# Designing a minibinder for a DUF1934 family protein

A tyrosine, able both to pack with its ring and to hydrogen-bond with its hydroxyl, sits among the strands and loops of the binding site on this DUF1934 family protein from Carnobacteriaceae.

Target sequence: MRKVKINFISTIKQENVLKVKKEYIGHLIEKNHCYYLRYKDAEYGKVTVKYDKVTHTITCLWENHHVKRMVFSMEYVTEMLYQLPQSHLLLDVHTMMLNVDIFEDLLKKIVFAYQLKEKDDIFGEYTIQYDIRPC

Starting 86-residue minibinder: MRITVEELEEAVEEFREFAEALIAEEEVEEEDLEAFRRFLEYLMERLNEFLRQNGSEEAEEDYRRLLKEIARIVQVVEHNKAHSFQ

Modelled complex:
Amino acid sequence: MRKVKINFISTIKQENVLKVKKEYIGHLIEKNHCYYLRYKDAEYGKVTVKYDKVTHTITCLWENHHVKRMVFSMEYVTEMLYQLPQSHLLLDVHTMMLNVDIFEDLLKKIVFAYQLKEKDDIFGEYTIQYDIRPC
Amino acid sequence: MRITVEELEEAVEEFREFAEALIAEEEVEEEDLEAFRRFLEYLMERLNEFLRQNGSEEAEEDYRRLLKEIARIVQVVEHNKAHSFQ
């Protein structure tokens, strides 16, 4: 377990392009073939970002979010559940790009882009970037 | 009393306007975010009642369309404004 500073950049592309930047203090854990990035967000609570080096997949878990879990893979389409009061949406996650930078066994950067779709209907387009450094 | 799709579309537009106002502010009070969540809850109650009152394929299509619109608005607000209190 290592304490890290996290720079988070998130872009939502719908009618307009919206970009959000955040900074967190969190922890990086390497166990088996996986990296686990853990931090707290003021709105979402505990967040876990897991990178599996063997499968080249990202799994995100949010404590307090309309989306509890998402999986990103260049190899297959995944499903996610978007929770709303008294309802939900099932959406397909199409990962368009997934790049991970590991330098000297330290996870330095994660960048991925995806589309959420219902059948052929594009719900939205997204890009997520994490820059991670020891602190 | 029957809820019309036009009434729901108007309510979703009001919700969007509220969301846009939140996004435009540099600092948003916790009170305003709570009002947004209450508006969302009210809107979802109205949307689900509309579907319950109407069993047609047209109503189901309108329900799904409006549900996606609401979800997009919510996603943008949460994504953009969660950090404004920091």

Every structure and binding outcome here is computed rather than measured. All mutations are in the binder, and target residues are labelled as such. Each candidate is compared with the parent, the best design so far, and its mutations carry forward only if it becomes the parent.

## Helix 3 and the target's strands

How does binding shift, if at all, with valine in place of Ile23 and methionine in place of Gln75?

Prediction: It shifts upward, and this candidate becomes the parent. On helix 3, Gln75 hydrogen-bonds to target Tyr126, whereas methionine nestles against target Tyr82, Leu116 and Phe123. A flexible, nonpolar chain probably suits that hydrophobic cluster. Position 23, on helix 1, makes no lasting contact either way, though it may contribute.

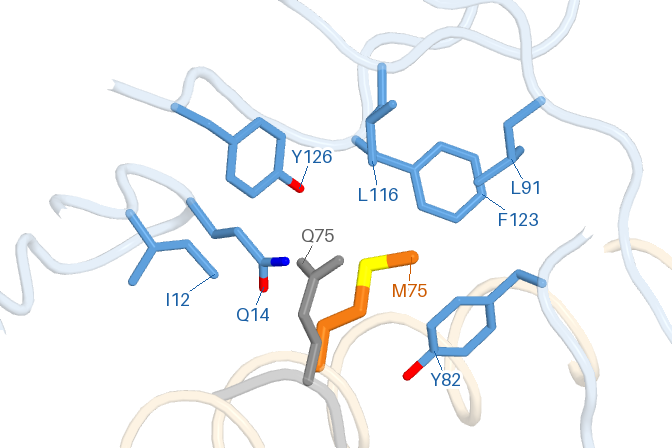
Methionine (new, orange) in place of Gln75 (old, gray), with target Tyr82, Leu116, Phe123 and Tyr126 (blue). Dashes in these pictures mark polar contacts in a single prediction; the text counts only contacts that most of the models share.

Would a candidate with glutamate in place of Arg64 and leucine in place of Met75 outcompete the parent?

Prediction: No, plausibly it would lose. Reversing the charge at 64 removes a salt bridge to target Glu118. Leucine still meets target Tyr82 and Phe123 but misses target Leu116. Either loss could matter.

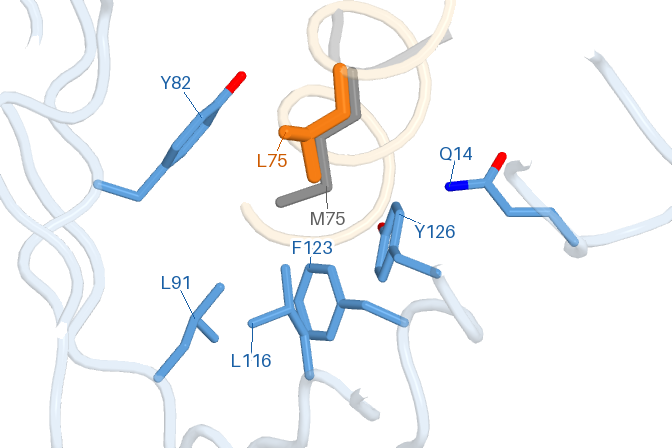
Leucine in place of Met75, with target Tyr82, Leu116 and Phe123.

Can a candidate with histidine in place of Arg64, glutamine in place of Glu78 and valine in place of Asn80 out-bind the parent?

Prediction: Yes, it can, and it becomes the parent. Histidine trades the salt bridge with target Glu118 for a hydrogen bond and packing. Glutamine stays against target His66 and adds hydrogen bonds to target Asn64 and Tyr82, perhaps because an amide can donate as well as accept them. Valine merely grazes target Leu18. No single mutation can be credited.

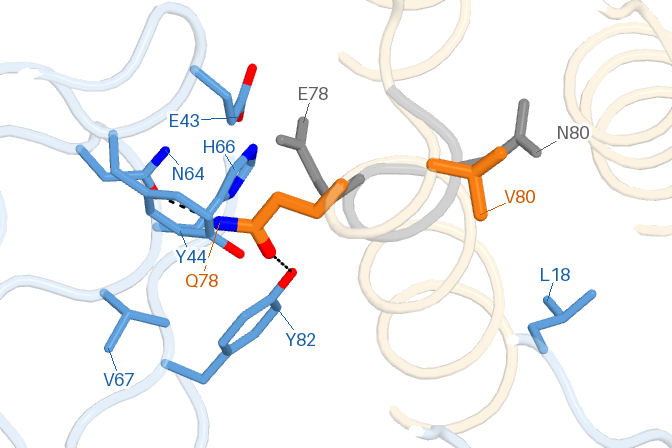
Glutamine in place of Glu78 and valine in place of Asn80, with target Leu18, Asn64, His66 and Tyr82.

## Helices 2 and 3 around the target's loops

Statement: alanine in place of Met44 and aspartate in place of Glu45 would impair recognition of the target. True?

Prediction: True, recognition would be impaired. On helix 2, Met44 covers target Leu84 and Pro85, while alanine reaches only the proline. Aspartate's new hydrogen bond to target Gln86 apparently cannot repay the lost packing.

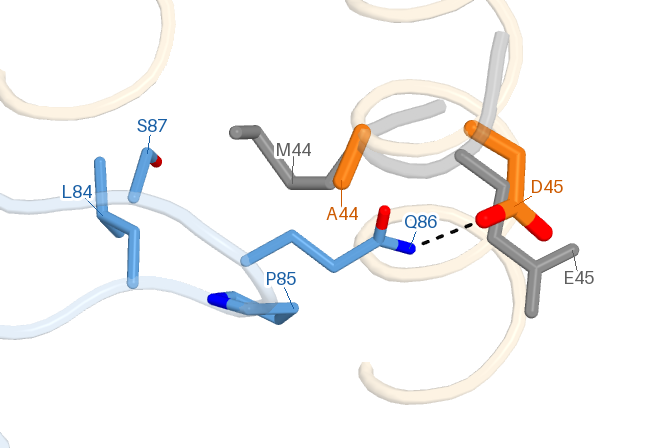
Alanine in place of Met44 and aspartate in place of Glu45, with target Leu84, Pro85 and Gln86.

How does binding shift with histidine in place of Asn48 and isoleucine in place of Ala71?

Prediction: It shifts sharply downward. Histidine engages target Gln86 more fully, and isoleucine extends beyond alanine's partner, target Tyr82, to target Leu84, Leu89 and Phe123. However, binder Leu67 loses both leucines, suggesting that the extra bulk displaces existing packing.

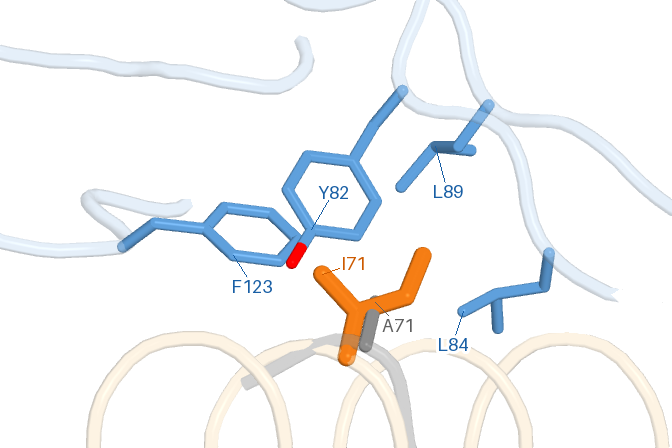
Isoleucine in place of Ala71, with target Tyr82, Leu84, Leu89 and Phe123.

Would a candidate with tyrosine in place of Arg72 and histidine in place of Lys81 outcompete the parent?

Prediction: No, it would probably lose. Tyrosine stays against target Phe123 and hydrogen-bonds to target Gln14, but forfeits arginine's salt bridge to target Asp121, possibly a poor trade. Position 81 only brushes target Glu43 either way.

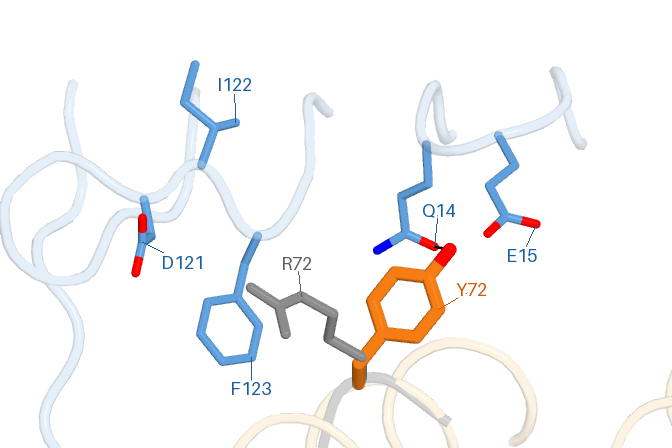
Tyrosine in place of Arg72, with target Gln14, Asp121 and Phe123.

Can a candidate with aspartate in place of Asn48 and phenylalanine in place of His83 out-bind the parent?

Prediction: No, it falls short. Asn48's hydrogen bond to target Gln86 disappears. Position 83 swaps a faint contact with target Lys22 for faint ones with target Tyr44 and His66, which seems little compensation.

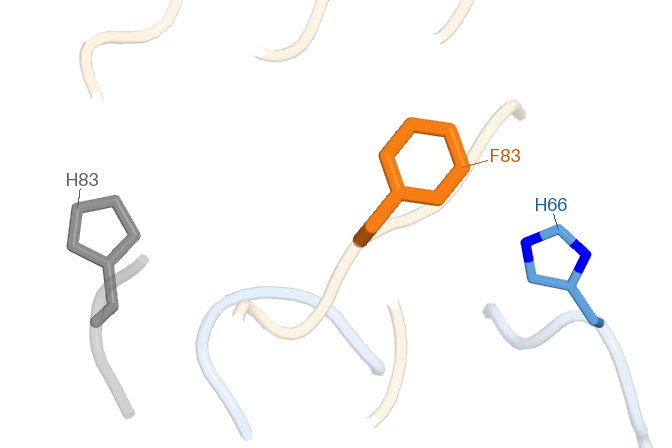
Phenylalanine in place of His83, with target His66 and the parent overlaid on the new pose.

Statement: leucine in place of Tyr63 and valine in place of Ser84 would impair recognition. True?

Prediction: True, recognition would suffer. Leucine lacks a hydroxyl and loses Tyr63's hydrogen bond to target Ser87, a likely cost. Valine skims target Glu43, where serine has no steady partner.

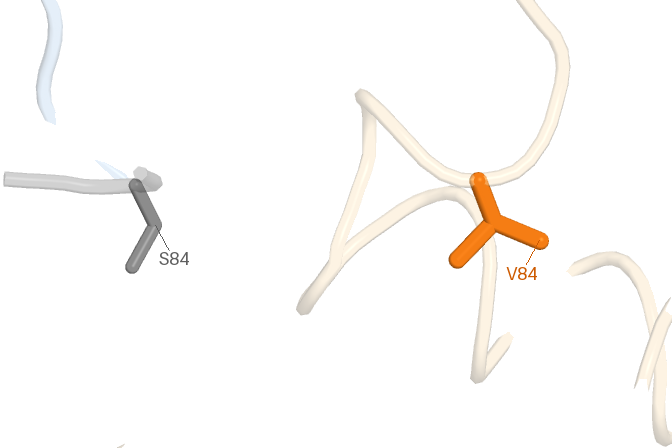
Valine in place of Ser84, with the parent overlaid on the new pose and no target residue near enough to draw.

Which way, if any, does binding shift with arginine in place of Glu41, leucine in place of Val74 and glutamate in place of Ser84?

Prediction: It shifts downward. Position 41 loosens against target Pro85, and Glu84 sits near the similarly charged target Glu43. Leucine keeps target His66 but exchanges target Leu84 for target Tyr82, so it may be too large for valine's niche.

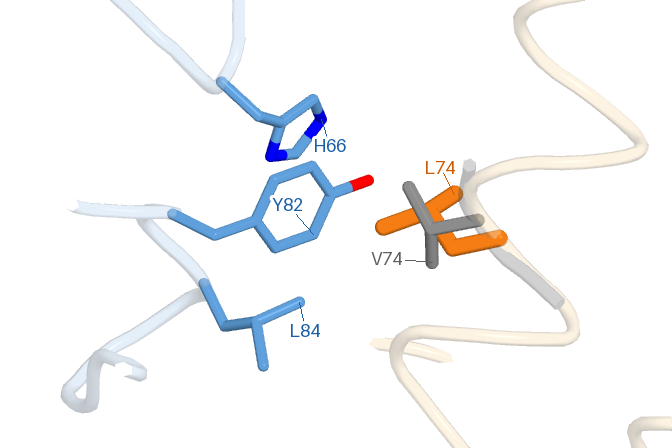
Leucine in place of Val74, with target His66, Tyr82 and Leu84.

Would a candidate with arginine in place of Glu45 and isoleucine in place of Ser84 outcompete the parent?

Prediction: No, plausibly the parent would win. Before and after, position 45 grazes target Gln86 and position 84 has no stable partner. The contacts do not explain this result.

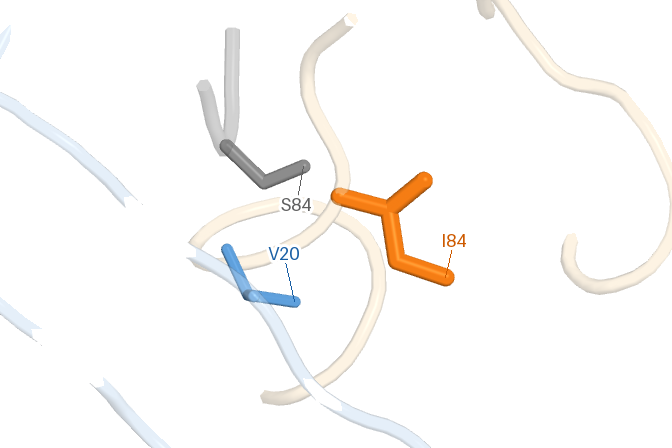
Isoleucine in place of Ser84, with target Val20 and the parent overlaid on the new pose.

## The middle of helix 3 and its surroundings

Can a candidate with alanine in place of Arg72, arginine in place of Met75 and tyrosine in place of Phe85 out-bind the parent?

Prediction: No, it falls far short. Alanine gives up the salt bridge to target Asp121. Arg75 hydrogen-bonds to target Tyr114 and Tyr126, but putting a charge into methionine's hydrophobic surroundings is probably expensive. Tyr85, in the binder's tail, gains only glancing contacts.

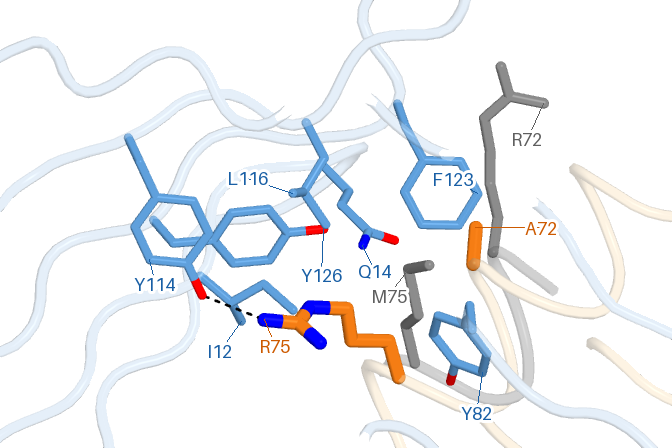
Arginine in place of Met75 and alanine in place of Arg72, with target Tyr82, Tyr114, Phe123 and Tyr126.

Statement: aspartate in place of Ile70 and serine in place of Val74 would impair recognition. True?

Prediction: True, and severely. Val74 rests against target His66 and Leu84, and Ile70 brushes that leucine. These contacts vanish, although serine hydrogen-bonds to target Tyr82. Polar groups seem poorly suited to covering this greasy surface.

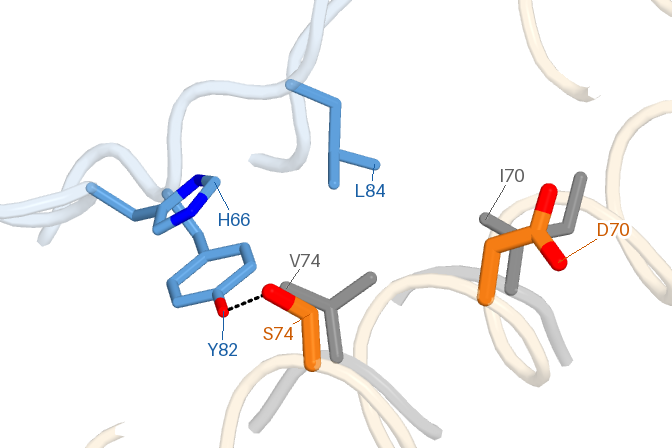
Serine in place of Val74 and aspartate in place of Ile70, with target His66, Tyr82 and Leu84.

How does binding shift with leucine in place of Tyr63 and phenylalanine in place of Ile70?

Prediction: It drops steeply. The hydrogen bond to target Ser87 is lost again. Phenylalanine leans on target Leu84 more than isoleucine does, but binder Leu40 and Val74 lose that residue, suggesting that the ring crowds them out.

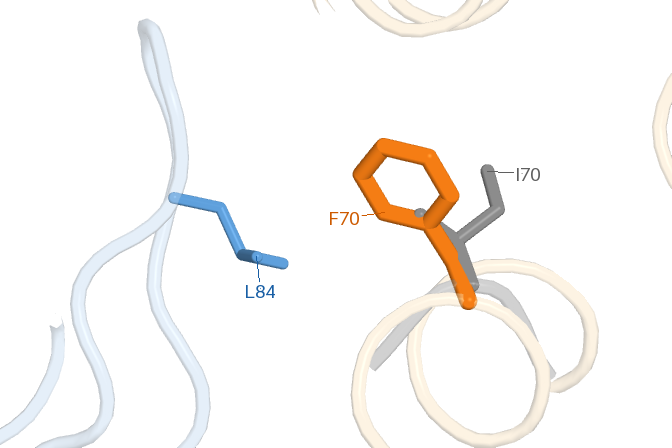
Phenylalanine in place of Ile70, with target Leu84.

Would a candidate with asparagine in place of Leu67 and tyrosine in place of Arg72 outcompete the parent?

Prediction: No, it would likely lose. Leu67's packing against target Leu84 and Leu89 gives way to hydrogen bonds with target Ser87 and the backbone of target His88. These seem insufficient, especially as Tyr72 again sacrifices the salt bridge.

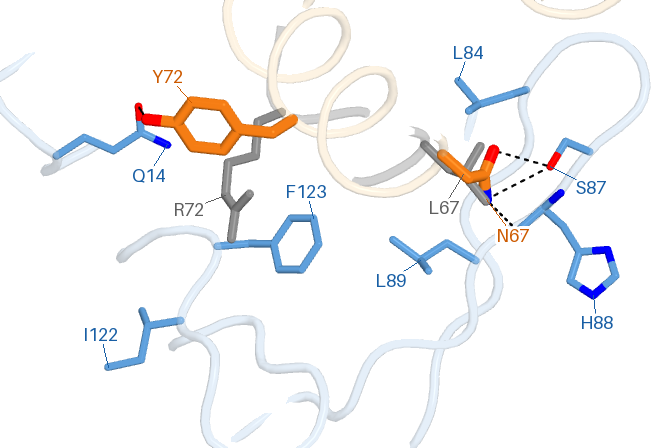
Asparagine in place of Leu67 and tyrosine in place of Arg72, with target Gln14, Ser87, Leu89 and Phe123.

Can a candidate with glutamine in place of His64, leucine in place of Ile70 and aspartate in place of Gln78 out-bind the parent?

Prediction: No, it falls short. Positions 64 and 70 lose touch with target Glu118 and Leu84, respectively. Aspartate still hydrogen-bonds to target Tyr82 but appears too short to engage target Asn64 and His66.

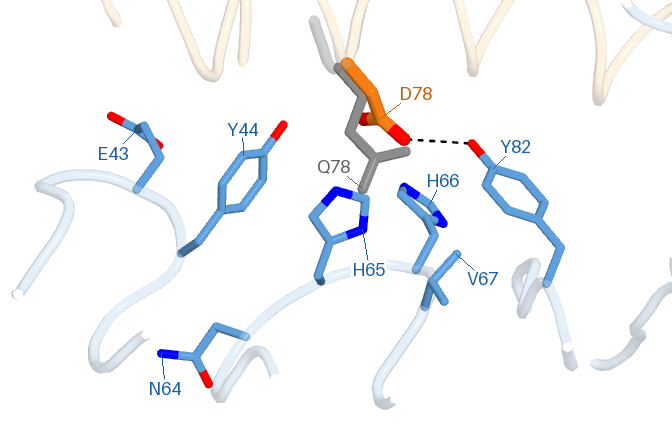
Aspartate in place of Gln78, with target Tyr44, Asn64, His66 and Tyr82.

Statement: glutamine in place of Glu41 and leucine in place of Val74 would impair recognition. True?

Prediction: True, recognition would weaken. Glutamine only skims target Pro85, and leucine leaves target His66 and Leu84 for target Tyr82. Binder Leu40 and Met44 also lose target Leu84, again hinting that bulk at 74 disturbs its neighbors.

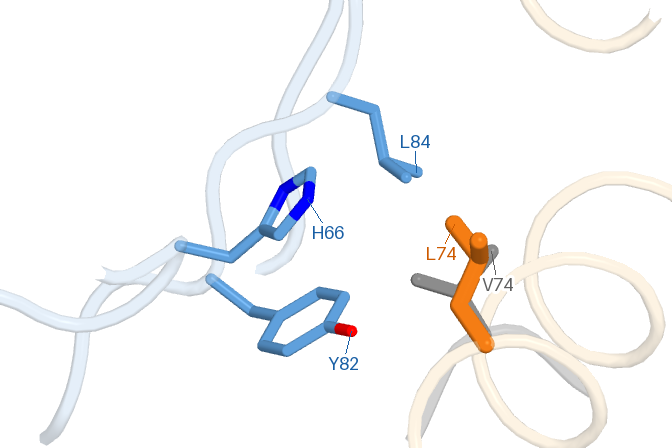
Leucine in place of Val74, with target His66, Tyr82 and Leu84.

How does binding shift with glutamine in place of Glu45, tyrosine in place of Arg72 and arginine in place of Phe85?

Prediction: It shifts downward. Gln45 and Arg85 make only marginal contacts. Tyrosine once more replaces the salt bridge to target Asp121 with a hydrogen bond to target Gln14, making it a recurring suspect, though never tested alone.

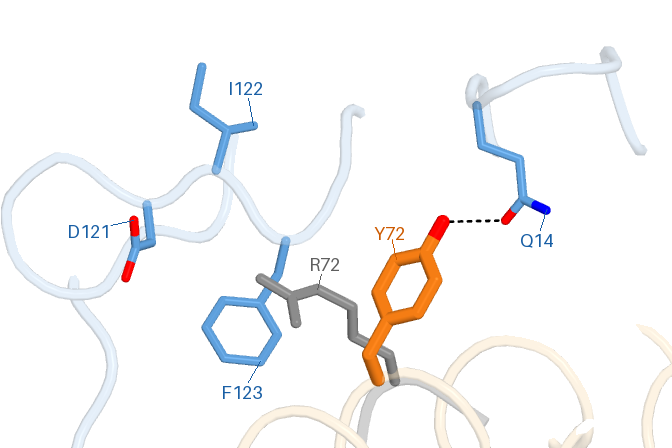
Tyrosine in place of Arg72, with target Gln14, Asp121 and Phe123.

## Helix 3 near the binder's tail

Would a candidate with methionine in place of His79 and leucine in place of Phe85 outcompete the parent?

Prediction: Yes, plausibly it would, and it becomes the parent. Methionine keeps histidine's contact with target Ile12 and adds target Tyr126, probably extending the hydrophobic interface. Leu85 gains a light touch on target Ala42 and may also contribute.

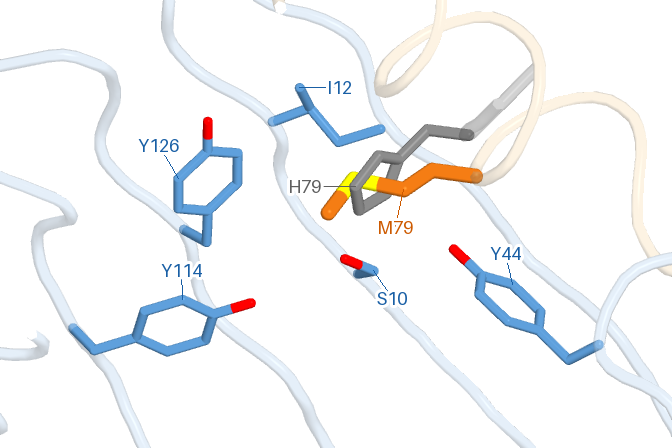
Methionine in place of His79, with target Ile12 and Tyr126.

Can a candidate with tryptophan in place of both Met79 and Leu85 out-bind the parent?

Prediction: No, it falls short. Trp79 keeps target Ile12 but trades target Tyr126 for target Ile128, while binder Gln78 loses target Tyr44. The rigid ring may fit less well than a flexible chain. Trp85 finds no steady partner.

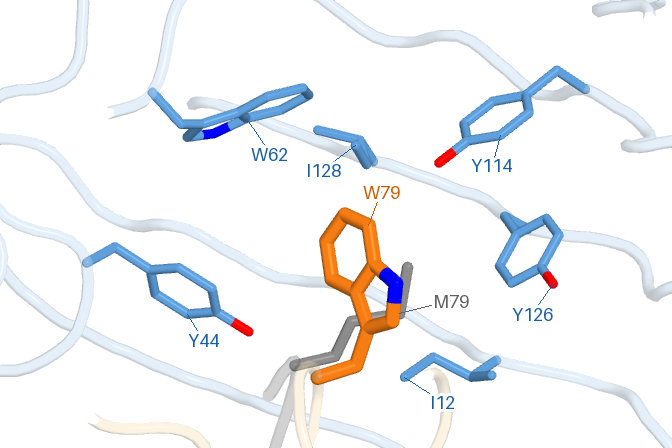
Tryptophan in place of Met79, with target Ile12, Tyr44, Tyr126 and Ile128.

## The whole interface

The best design carries Val23, His64, Met75, Gln78, Met79, Val80 and Leu85. It is predicted to bind far better than the starting design, with a confidently modelled interface.

Final sequence: MRITVEELEEAVEEFREFAEALVAEEEVEEEDLEAFRRFLEYLMERLNEFLRQNGSEEAEEDYHRLLKEIARIVMVVQMVKAHSLQ

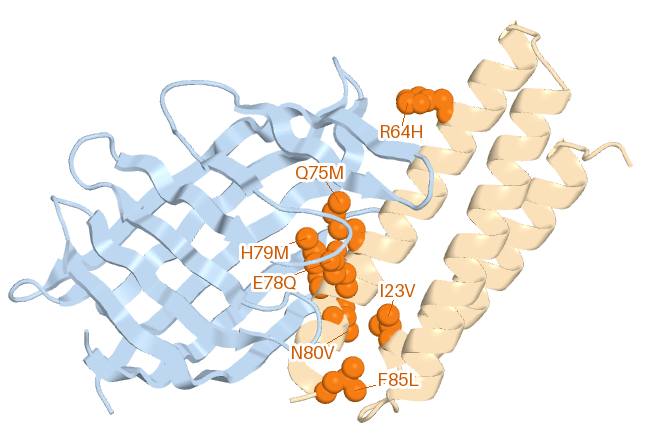
The final complex, with the target pale blue, the binder pale orange and mutated side chains as orange spheres.

Because mutations come in groups, preferences at single positions are inferences. The predictions favor flexible, nonpolar methionines at binder positions 75 and 79, against target Ile12, Tyr82, Leu116, Phe123 and Tyr126. They also favor hydrophobic cover for target Leu84 from binder Leu40, Met44, Leu67 and Val74, with a small alanine at 71.

Around this core, they favor matched polar partners: binder Tyr63 with target Ser87, binder His64 with target Glu118, and binder Gln78 with target Asn64 and Tyr82. Positively charged binder Lys68 and Arg72 suit the region around target Asp121.

The changes they disfavor are charge at 75, small polar residues at 67, 70 or 74, and extra bulk at 70, 71, 74 or 79, where a new contact can come at the expense of a neighbor's packing.